Designing a nanobody against Listeria SsrA-binding protein

The target is SsrA-binding protein from Listeria monocytogenes serotype 4b, which works with tmRNA to rescue stalled ribosomes. The site combines an exposed strand edge, a neighbouring helix and the long C-terminal helix.

Target sequence: MPKGDGKLVAQNKKARHDYAIEETFEAGIVLQGTEIKSVRNARVNLKDSYARIDKGEIFLHNMHISPYEQGNRYNHDPLRTRKLLLHKKQISRLIGETKESGYSIVPLKMYIKDGYAKVLIGVARGKKKYDKRQDLKQKEAKRDIERAFKERQQ

Starting nanobody: QVQLQESGGGLVQPGSSLRLSCAASGFDIDKYAMHWVRQAPGKGPEWVSIISAYGGDTNYATSVKGRFSISRDNPSKTLYLQMNSLRPEDSAVYYCARKKLGGGYDPNGRPKYYRGQGTQVTVSS

In silico complex, binder last:
């Protein structure tokens, strides 16, 4: 059963609490220097991180990777912006879908799979802040789906 | 490609229970939020329930809260709706649905949905 999610490194518990997730994607991540060693030691924090698409590529912001102690000669910024790796079709799909307002792209967890660092990202539509706006988000989703069913007519 | 097939409907008496199933093919069900929607004759569609992607957060229309429970079994790619304490006003065709992402938007950016053929639930004495 090689299809497991690999070895968990970090979870974004706040994001799962704050957002209803509409879809997820597994992404690779471009790391520098000794960051992979810090990742394998679970020295990663996903709290308040987010992804944005810029010029046809997708970037993860505000993710903290602690410096690797034995490699401190590499002075990477722990919070540097990091490129995520998705297939071009997936990025194009996300670009098209994000033209509609009200979505966020958030990292949900990070893990090691087949020797590579992976980040599970989620698309969270219509939610800006915590919990008390779930009633509003439900009303928007209800309206959208009921309208779509009505237009199908049959 | 993406296909959804509802089953488990039937004719039952008030107060009875039914469990609806929705078999998914062409995608991994755990990666998408899934919905149940119902439509009674002569009425507009009524959203019933959602289960979120990844985690499993759920929510329900007020008309069914406490009586209906949405769940899924990701290995079998199957979505469920457990319906308890059924009432005549629950009679409808029930559909499962998944949002189309990408090219499914209309010109105004409104989302579109995959759905199945539906399964008829009739609650009558």
């Amino acid at each position: 059963m090689p299809k497991g999610d690999g070895k968990l490194v970090a979870q974004n518990k706040k994001a799962r609490h704050d957002y209803a997730i509409e879809e997820t994607f597994e992404a690779g991540i471009v790391l520098q220097g000794t960051e992979i060693k810090s990742v394998r030691n679970a020295r990663v924090n996903l709290k308040d991180s987010y992804a944005r698409i810029d010029k046809g590529e997708i970037f993860l912001h505000n993710m903290h990777i602690s410096p690797y102690e034995q490699g401190n000669r590499y002075n990477h910024d722990p919070l540097r912006t990091r490129k995520l790796l998705l297939h071009k079709k997936q990025i194009s799909r996300l670009i098209g879908e994000t033209k509609e307002s009200g979505y966020s792209i958030v990292p949900l967890k990070m893990y090691i799979k087949d020797g590579y660092a992976k980040v599970l990202i989620g698309v969270a539509r219509g939610k800006k802040k915590y919990d008390k706006r779930q009633d509003l988000k439900q009303k928007e989703a209800k309206r959208d789906i009921e309208r779509a069913f009505k237009e199908r007519q049959q | 490609q993406v296909q959804l097939q509802e089953s488990g409907g039937g004719l039952v008496q008030p107060g009875s229970s039914l469990r609806l199933s929705c078999a998914a093919s062409g995608f991994d069900i755990d990666k998408y939020a899934m919905h149940w929607v119902r439509q009674a004759p002569g009425k507009g569609p009524e959203w019933v329930s959602i289960i979120s992607a990844y985690g499993g957060d759920t929510n329900y229309a007020t008309s069914v809260k406490g009586r209906f429970s949405i769940s899924r079994d990701n290995p079998s790619k199957t979505l469920y709706l457990q319906m308890n304490s059924l009432r005549p006003e629950d009679s409808a065709v029930y559909y499962c649905a998944r949002k189309k992402l990408g090219g499914g938007y209309d010109p105004n950016g409104r989302p579109k949905y995959y759905r199945g053929q539906g399964t008829q639930v009739t609650v009558s004495s």

Every structure here is computed, and every statement about binding is inferred from those models, with nothing measured. Numbering runs sequentially along each chain, without an antibody scheme.

At the start, CDR1 and CDR2 form backbone hydrogen bonds with target I21, E22 and T24. CDR3 touches both helices, and the framework covers target I145 and F149.

The first variant combines A53→L in CDR2 with R110→W in CDR3. A53 bonds to the backbone of target I21 and rests against I21 and E22, while R110 lies along target R147 and pairs with E151. The combination is predicted to impair binding. No reliable pose emerges, so crowding by leucine and loss of the salt bridge are only possibilities.

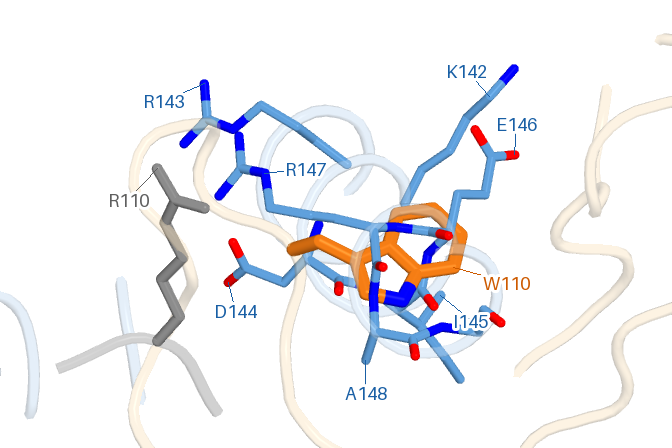
R110→W overlaid on the earlier pose, with the old side chain gray, the new one orange and target K142 through F149 blue. Only one of the repeated predictions is pictured each time, with dashes for its possible hydrogen bonds; the description keeps to bonds found in a majority of the models.

Next is G102→R in CDR3, where glycine only grazes target R93. Predicted affinity rises, and this becomes the current lead. The arginine forms a salt bridge with target E100, which plausibly accounts for the gain.

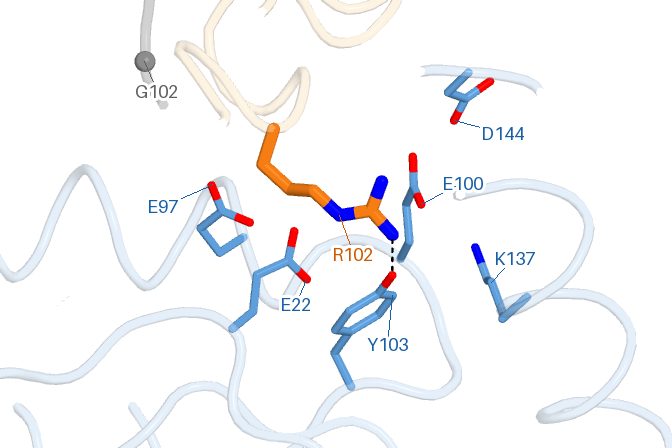
G102→R near target E97, E100 and Y103, with the old binder overlaid on the new pose.

S52→Y replaces a CDR2 serine that hardly reaches target I21. The variant outperforms the current lead in silico and is kept. The ring lies across target A20, I21 and E22, probably covering surface that serine leaves open, and the binder's G55 backbone gains a hydrogen bond to target R16.

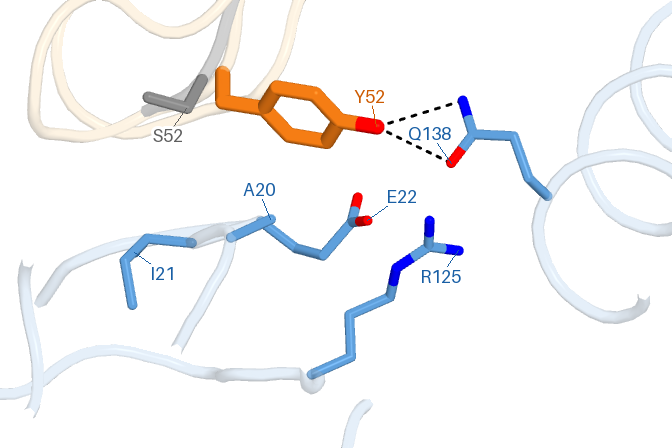
S52→Y beside target A20, I21 and E22.

Y52→E then changes that ring, together with Y113→T in CDR3, where tyrosine rests on target I145 and A148. Predicted affinity falls. E52 keeps the A20 contact, bonds to the I21 backbone and pairs with target K137, while T113 touches I145, A148 and F149. The new contacts may not repay the loss of two rings, but neither substitution is isolated.

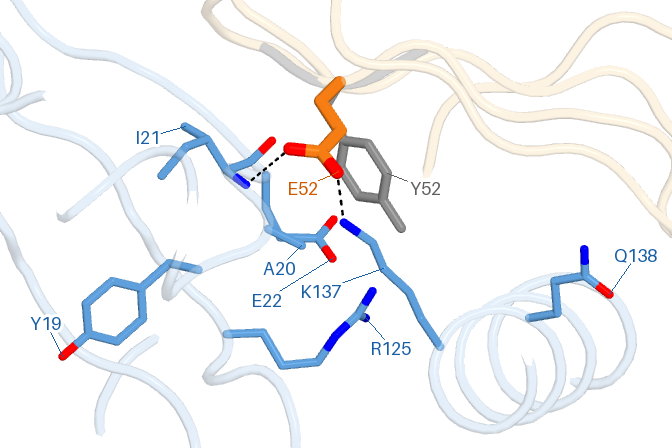
Y52→E with target A20, I21, E22 and K137.

Y105→Q alters a CDR3 tyrosine that initially touches target G96 and E97 but has no stable partner in the current lead. This variant is superior by the score and is carried forward. Glutamine has no stable partner either. Binder L101 now meets target E97, so the benefit may come indirectly through the loop's shape.

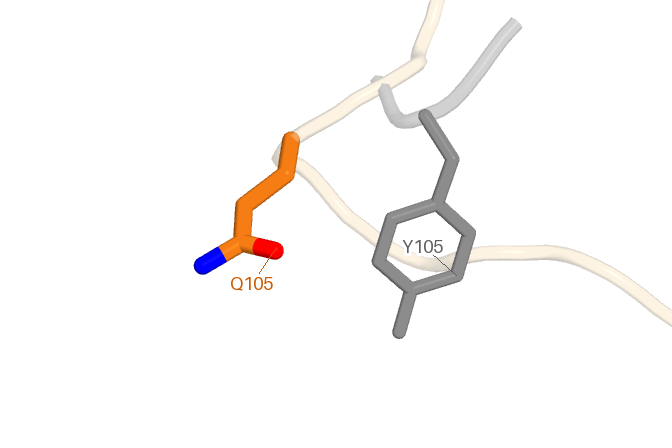
Y105→Q with the old binder overlaid on the new pose and no target residue near enough to draw.

D57→Y in CDR2 and R110→Y replace residues that form salt bridges with target K127 and E151, respectively. Predicted affinity is essentially unchanged, and neither is kept. Y57 finds no lasting contact, and Y110 stays against target R147. New links from binder K99 to target E22 and Y103 may offset the lost bridges.

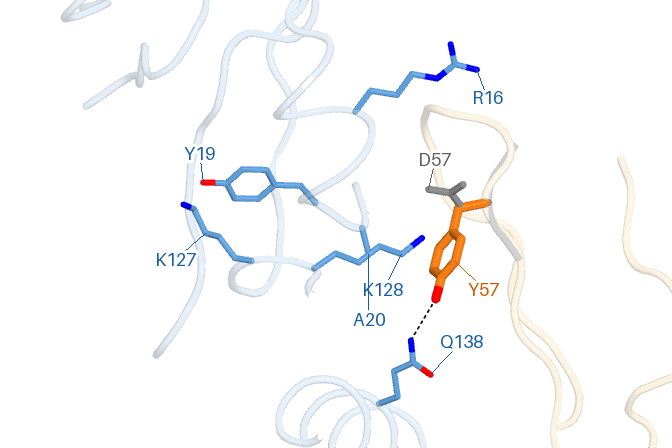
D57→Y near target R16, K127 and K128.

In CDR3, L101→I comes with the reversion R102→G. L101 sits against target G96 and E97, while R102 no longer holds a consistent contact. Together they are predicted to improve binding, and both enter the current lead. Neither new residue engages the target steadily, but binder A53 gains contact with target E22, and binder K99 bonds to target Y103. The loop may settle better, though the credit cannot be divided.

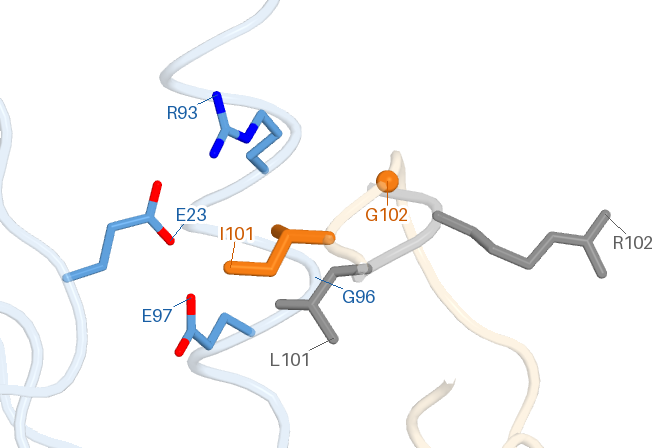
L101→I and R102→G near target R93, G96 and E97.

Y32→E changes a CDR1 ring that leans on target E23. Predicted affinity decreases sharply. The glutamate gains a salt bridge to target R93 but sits beside the negative E23, so repulsion and the missing ring probably outweigh the new pairing.

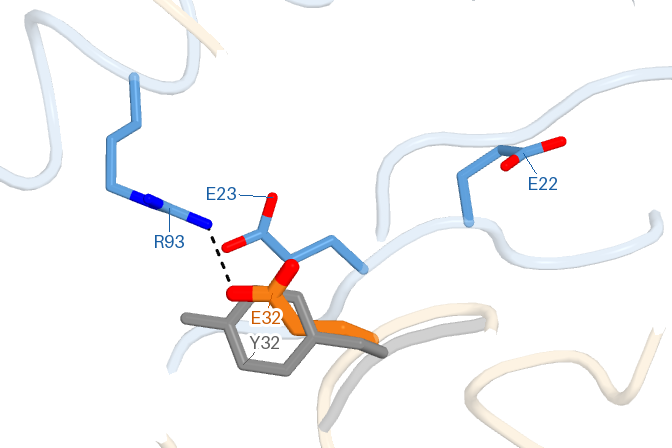
Y32→E with target E22, E23 and R93.

Next door, K31→R replaces a lysine that bonds to target T24 backbone to backbone. Predicted affinity increases, and the arginine stays. It keeps that bond and adds another to the T24 backbone, likely securing the strand edge. The binder's G102 backbone also gains a bond to target E97.

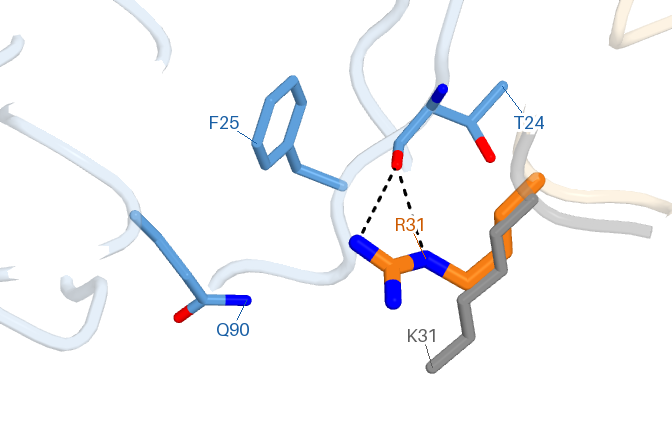
K31→R beside target T24, F25 and Q90.

Y52→D revisits the ring covering target A20, I21 and E22. The variant underperforms the current lead by a wide margin in silico. Aspartate scarcely reaches I21, and binder D57 and K99 lose their salt bridges to target K128 and E97. A short acid seems poorly suited to a patch that offers broad packing beside a glutamate.

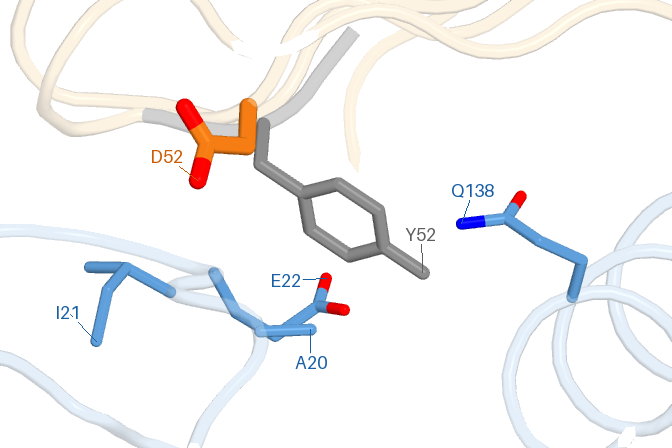
Y52→D with target A20, I21 and E22.

Y54→R replaces the CDR2 tyrosine nestled among target R16, I21, L108 and L120. This is predicted to impair binding severely. There is no dependable pose to inspect, but a positive charge would plausibly be unwelcome in a largely hydrophobic patch bordered by arginine.

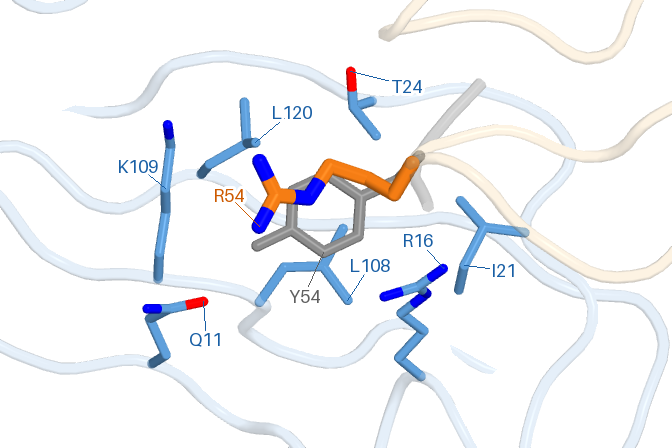
Y54→R among target R16, I21, L108 and L120.

K100→R alters a CDR3 residue whose backbone bonds to target R93. Predicted affinity falls steeply. R100 holds no stable contact, and the bridges from binder D57 to target K128 and binder K99 to target E97 disappear. Since the charge is unchanged, the bulkier tip may be rearranging the loop.

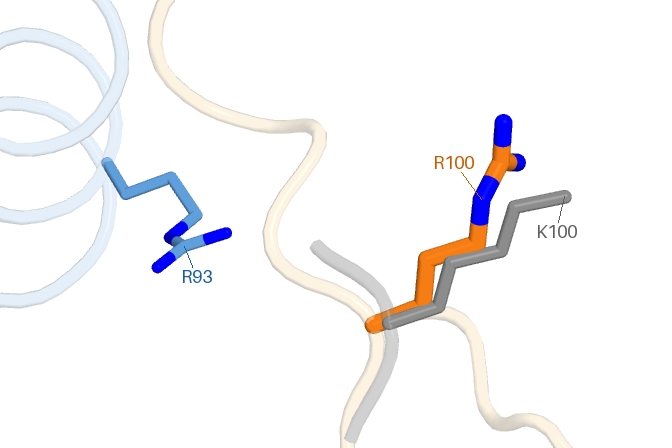
K100→R near target R93.

R31→L exchanges the arginine bonded to the target's T24 backbone for a hydrophobic residue. The result is far inferior by the score. Leucine touches target K3, the pose shifts, and binder Y32 and A33 lose their hold on target E23 and E22. CDR1 appears to slip off the strand edge.

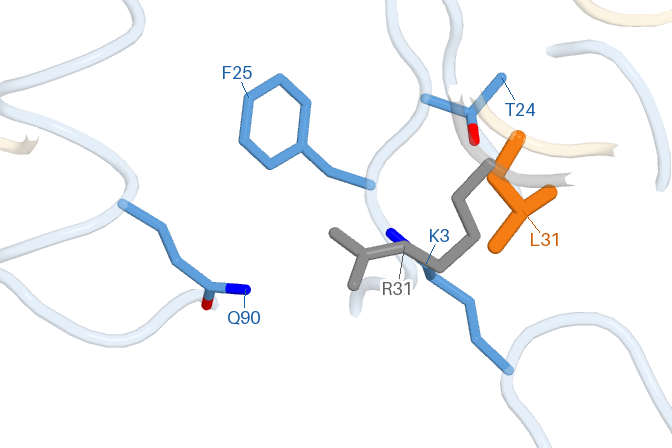
R31→L with target K3, T24 and F25.

R31→S puts a small polar residue at the same T24 contact. Here predicted affinity decreases. Serine preserves the backbone pairing and bonds to target K3, but lacks arginine's additional bond to T24. Keeping the pairing may explain why it costs less than leucine.

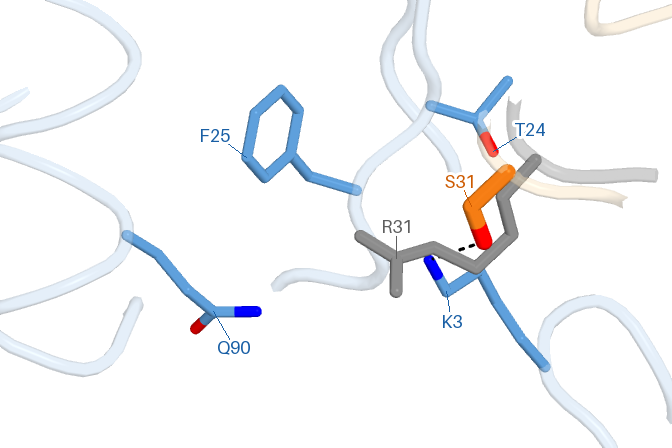
R31→S with target K3, T24 and F25.

Another variant joins R31→K, again at target T24, with Y113→W at the ring resting on target I145 and A148. It underperforms badly in silico. Lysine retains only the backbone pairing, tryptophan touches the same helix residues, and binder K99 loses its bridge to target E97. Undoing the earlier arginine gain probably contributes, leaving tryptophan's share uncertain.

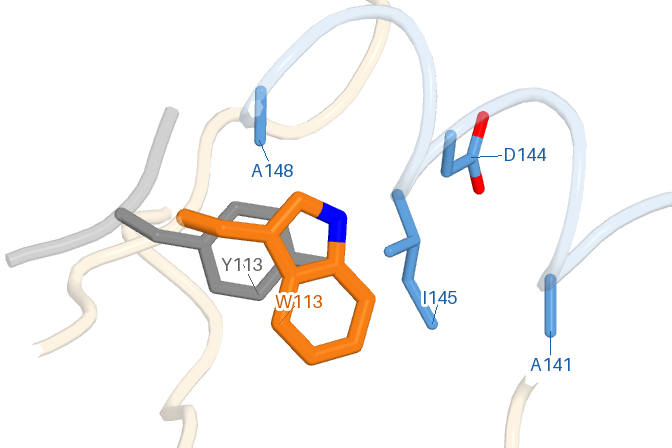
Y113→W against target D144, I145 and A148.

Y113→F alone removes just the hydroxyl from that ring on I145 and A148. Predicted affinity falls a long way. Phenylalanine keeps both contacts and adds target D144, so local packing does not explain the result. Binder D57, K99 and K100 lose polar links to the target, which suggests an indirect effect.

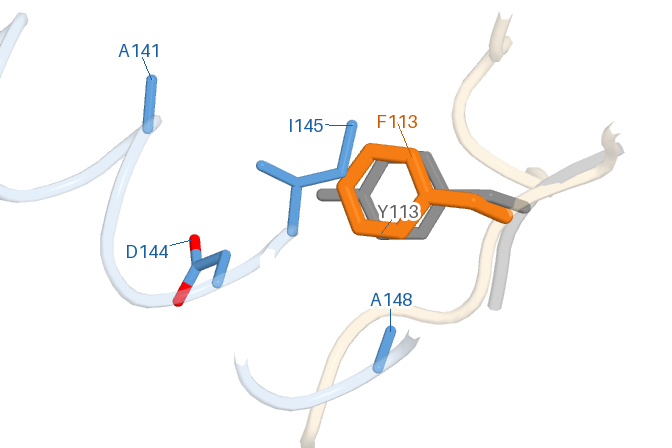
Y113→F against target D144, I145 and A148.

Y32→H and Y52→S change the rings lying on target E23 and on target A20 through E22, respectively. The pair is inferior to the current lead by the score. Histidine still meets E23, while serine only brushes I21. The earlier gain from S52→Y points to lost packing at position 52, although histidine may also contribute.

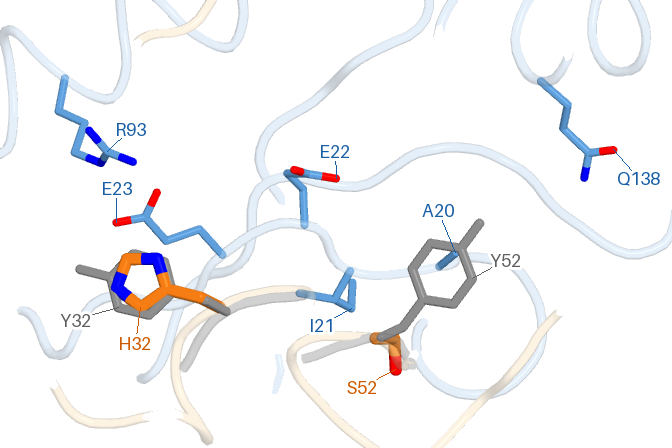
Y32→H and Y52→S along target A20, I21, E22 and E23.

The best design overall carries K31→R, S52→Y, L101→I and Y105→Q, with position 102 back to glycine. Its predicted affinity is far above that of the start, and its interface is modelled with confidence.

Final nanobody: QVQLQESGGGLVQPGSSLRLSCAASGFDIDRYAMHWVRQAPGKGPEWVSIIYAYGGDTNYATSVKGRFSISRDNPSKTLYLQMNSLRPEDSAVYYCARKKIGGGQDPNGRPKYYRGQGTQVTVSS

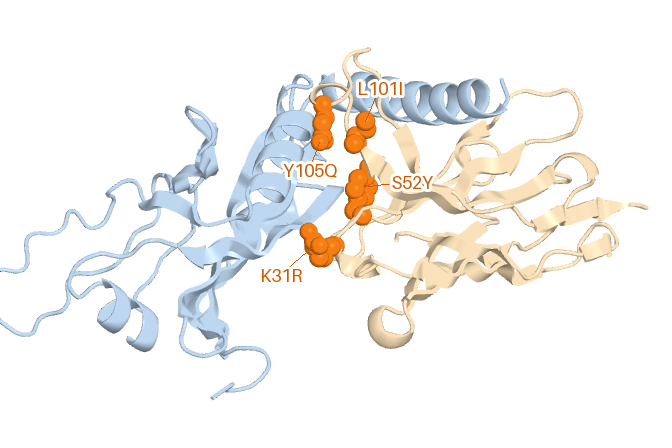
The whole final complex, with the target pale blue, the binder pale orange and side chains that differ from the start as orange spheres.

The predictions favor a binder that pairs with the target's strand edge through the backbones of positions 31, 33 and 53. Around that pairing they favor arginine at 31 for its extra hydrogen bond, and tyrosines at 32, 52 and 54 for broad packing. The target's C-terminal helix is held by a largely hydrophobic binder face of V37, P45, W47, Y95 and Y113. Of those, only 113 is varied, and no variant replacing its tyrosine matches the design it comes from.

In CDR3, the favored loop keeps lysine at 100, combines isoleucine at 101 with glycine at 102, and has glutamine at 105. It meets target R93, G96, E97 and E100 mostly through its backbone, helped by a salt bridge from binder K99. The models argue against acids at 32 or 52, arginine at 54, and leucine or serine at 31. They also warn against assuming that a conservative substitution is safe, since K100→R and Y113→F each carry a large predicted cost.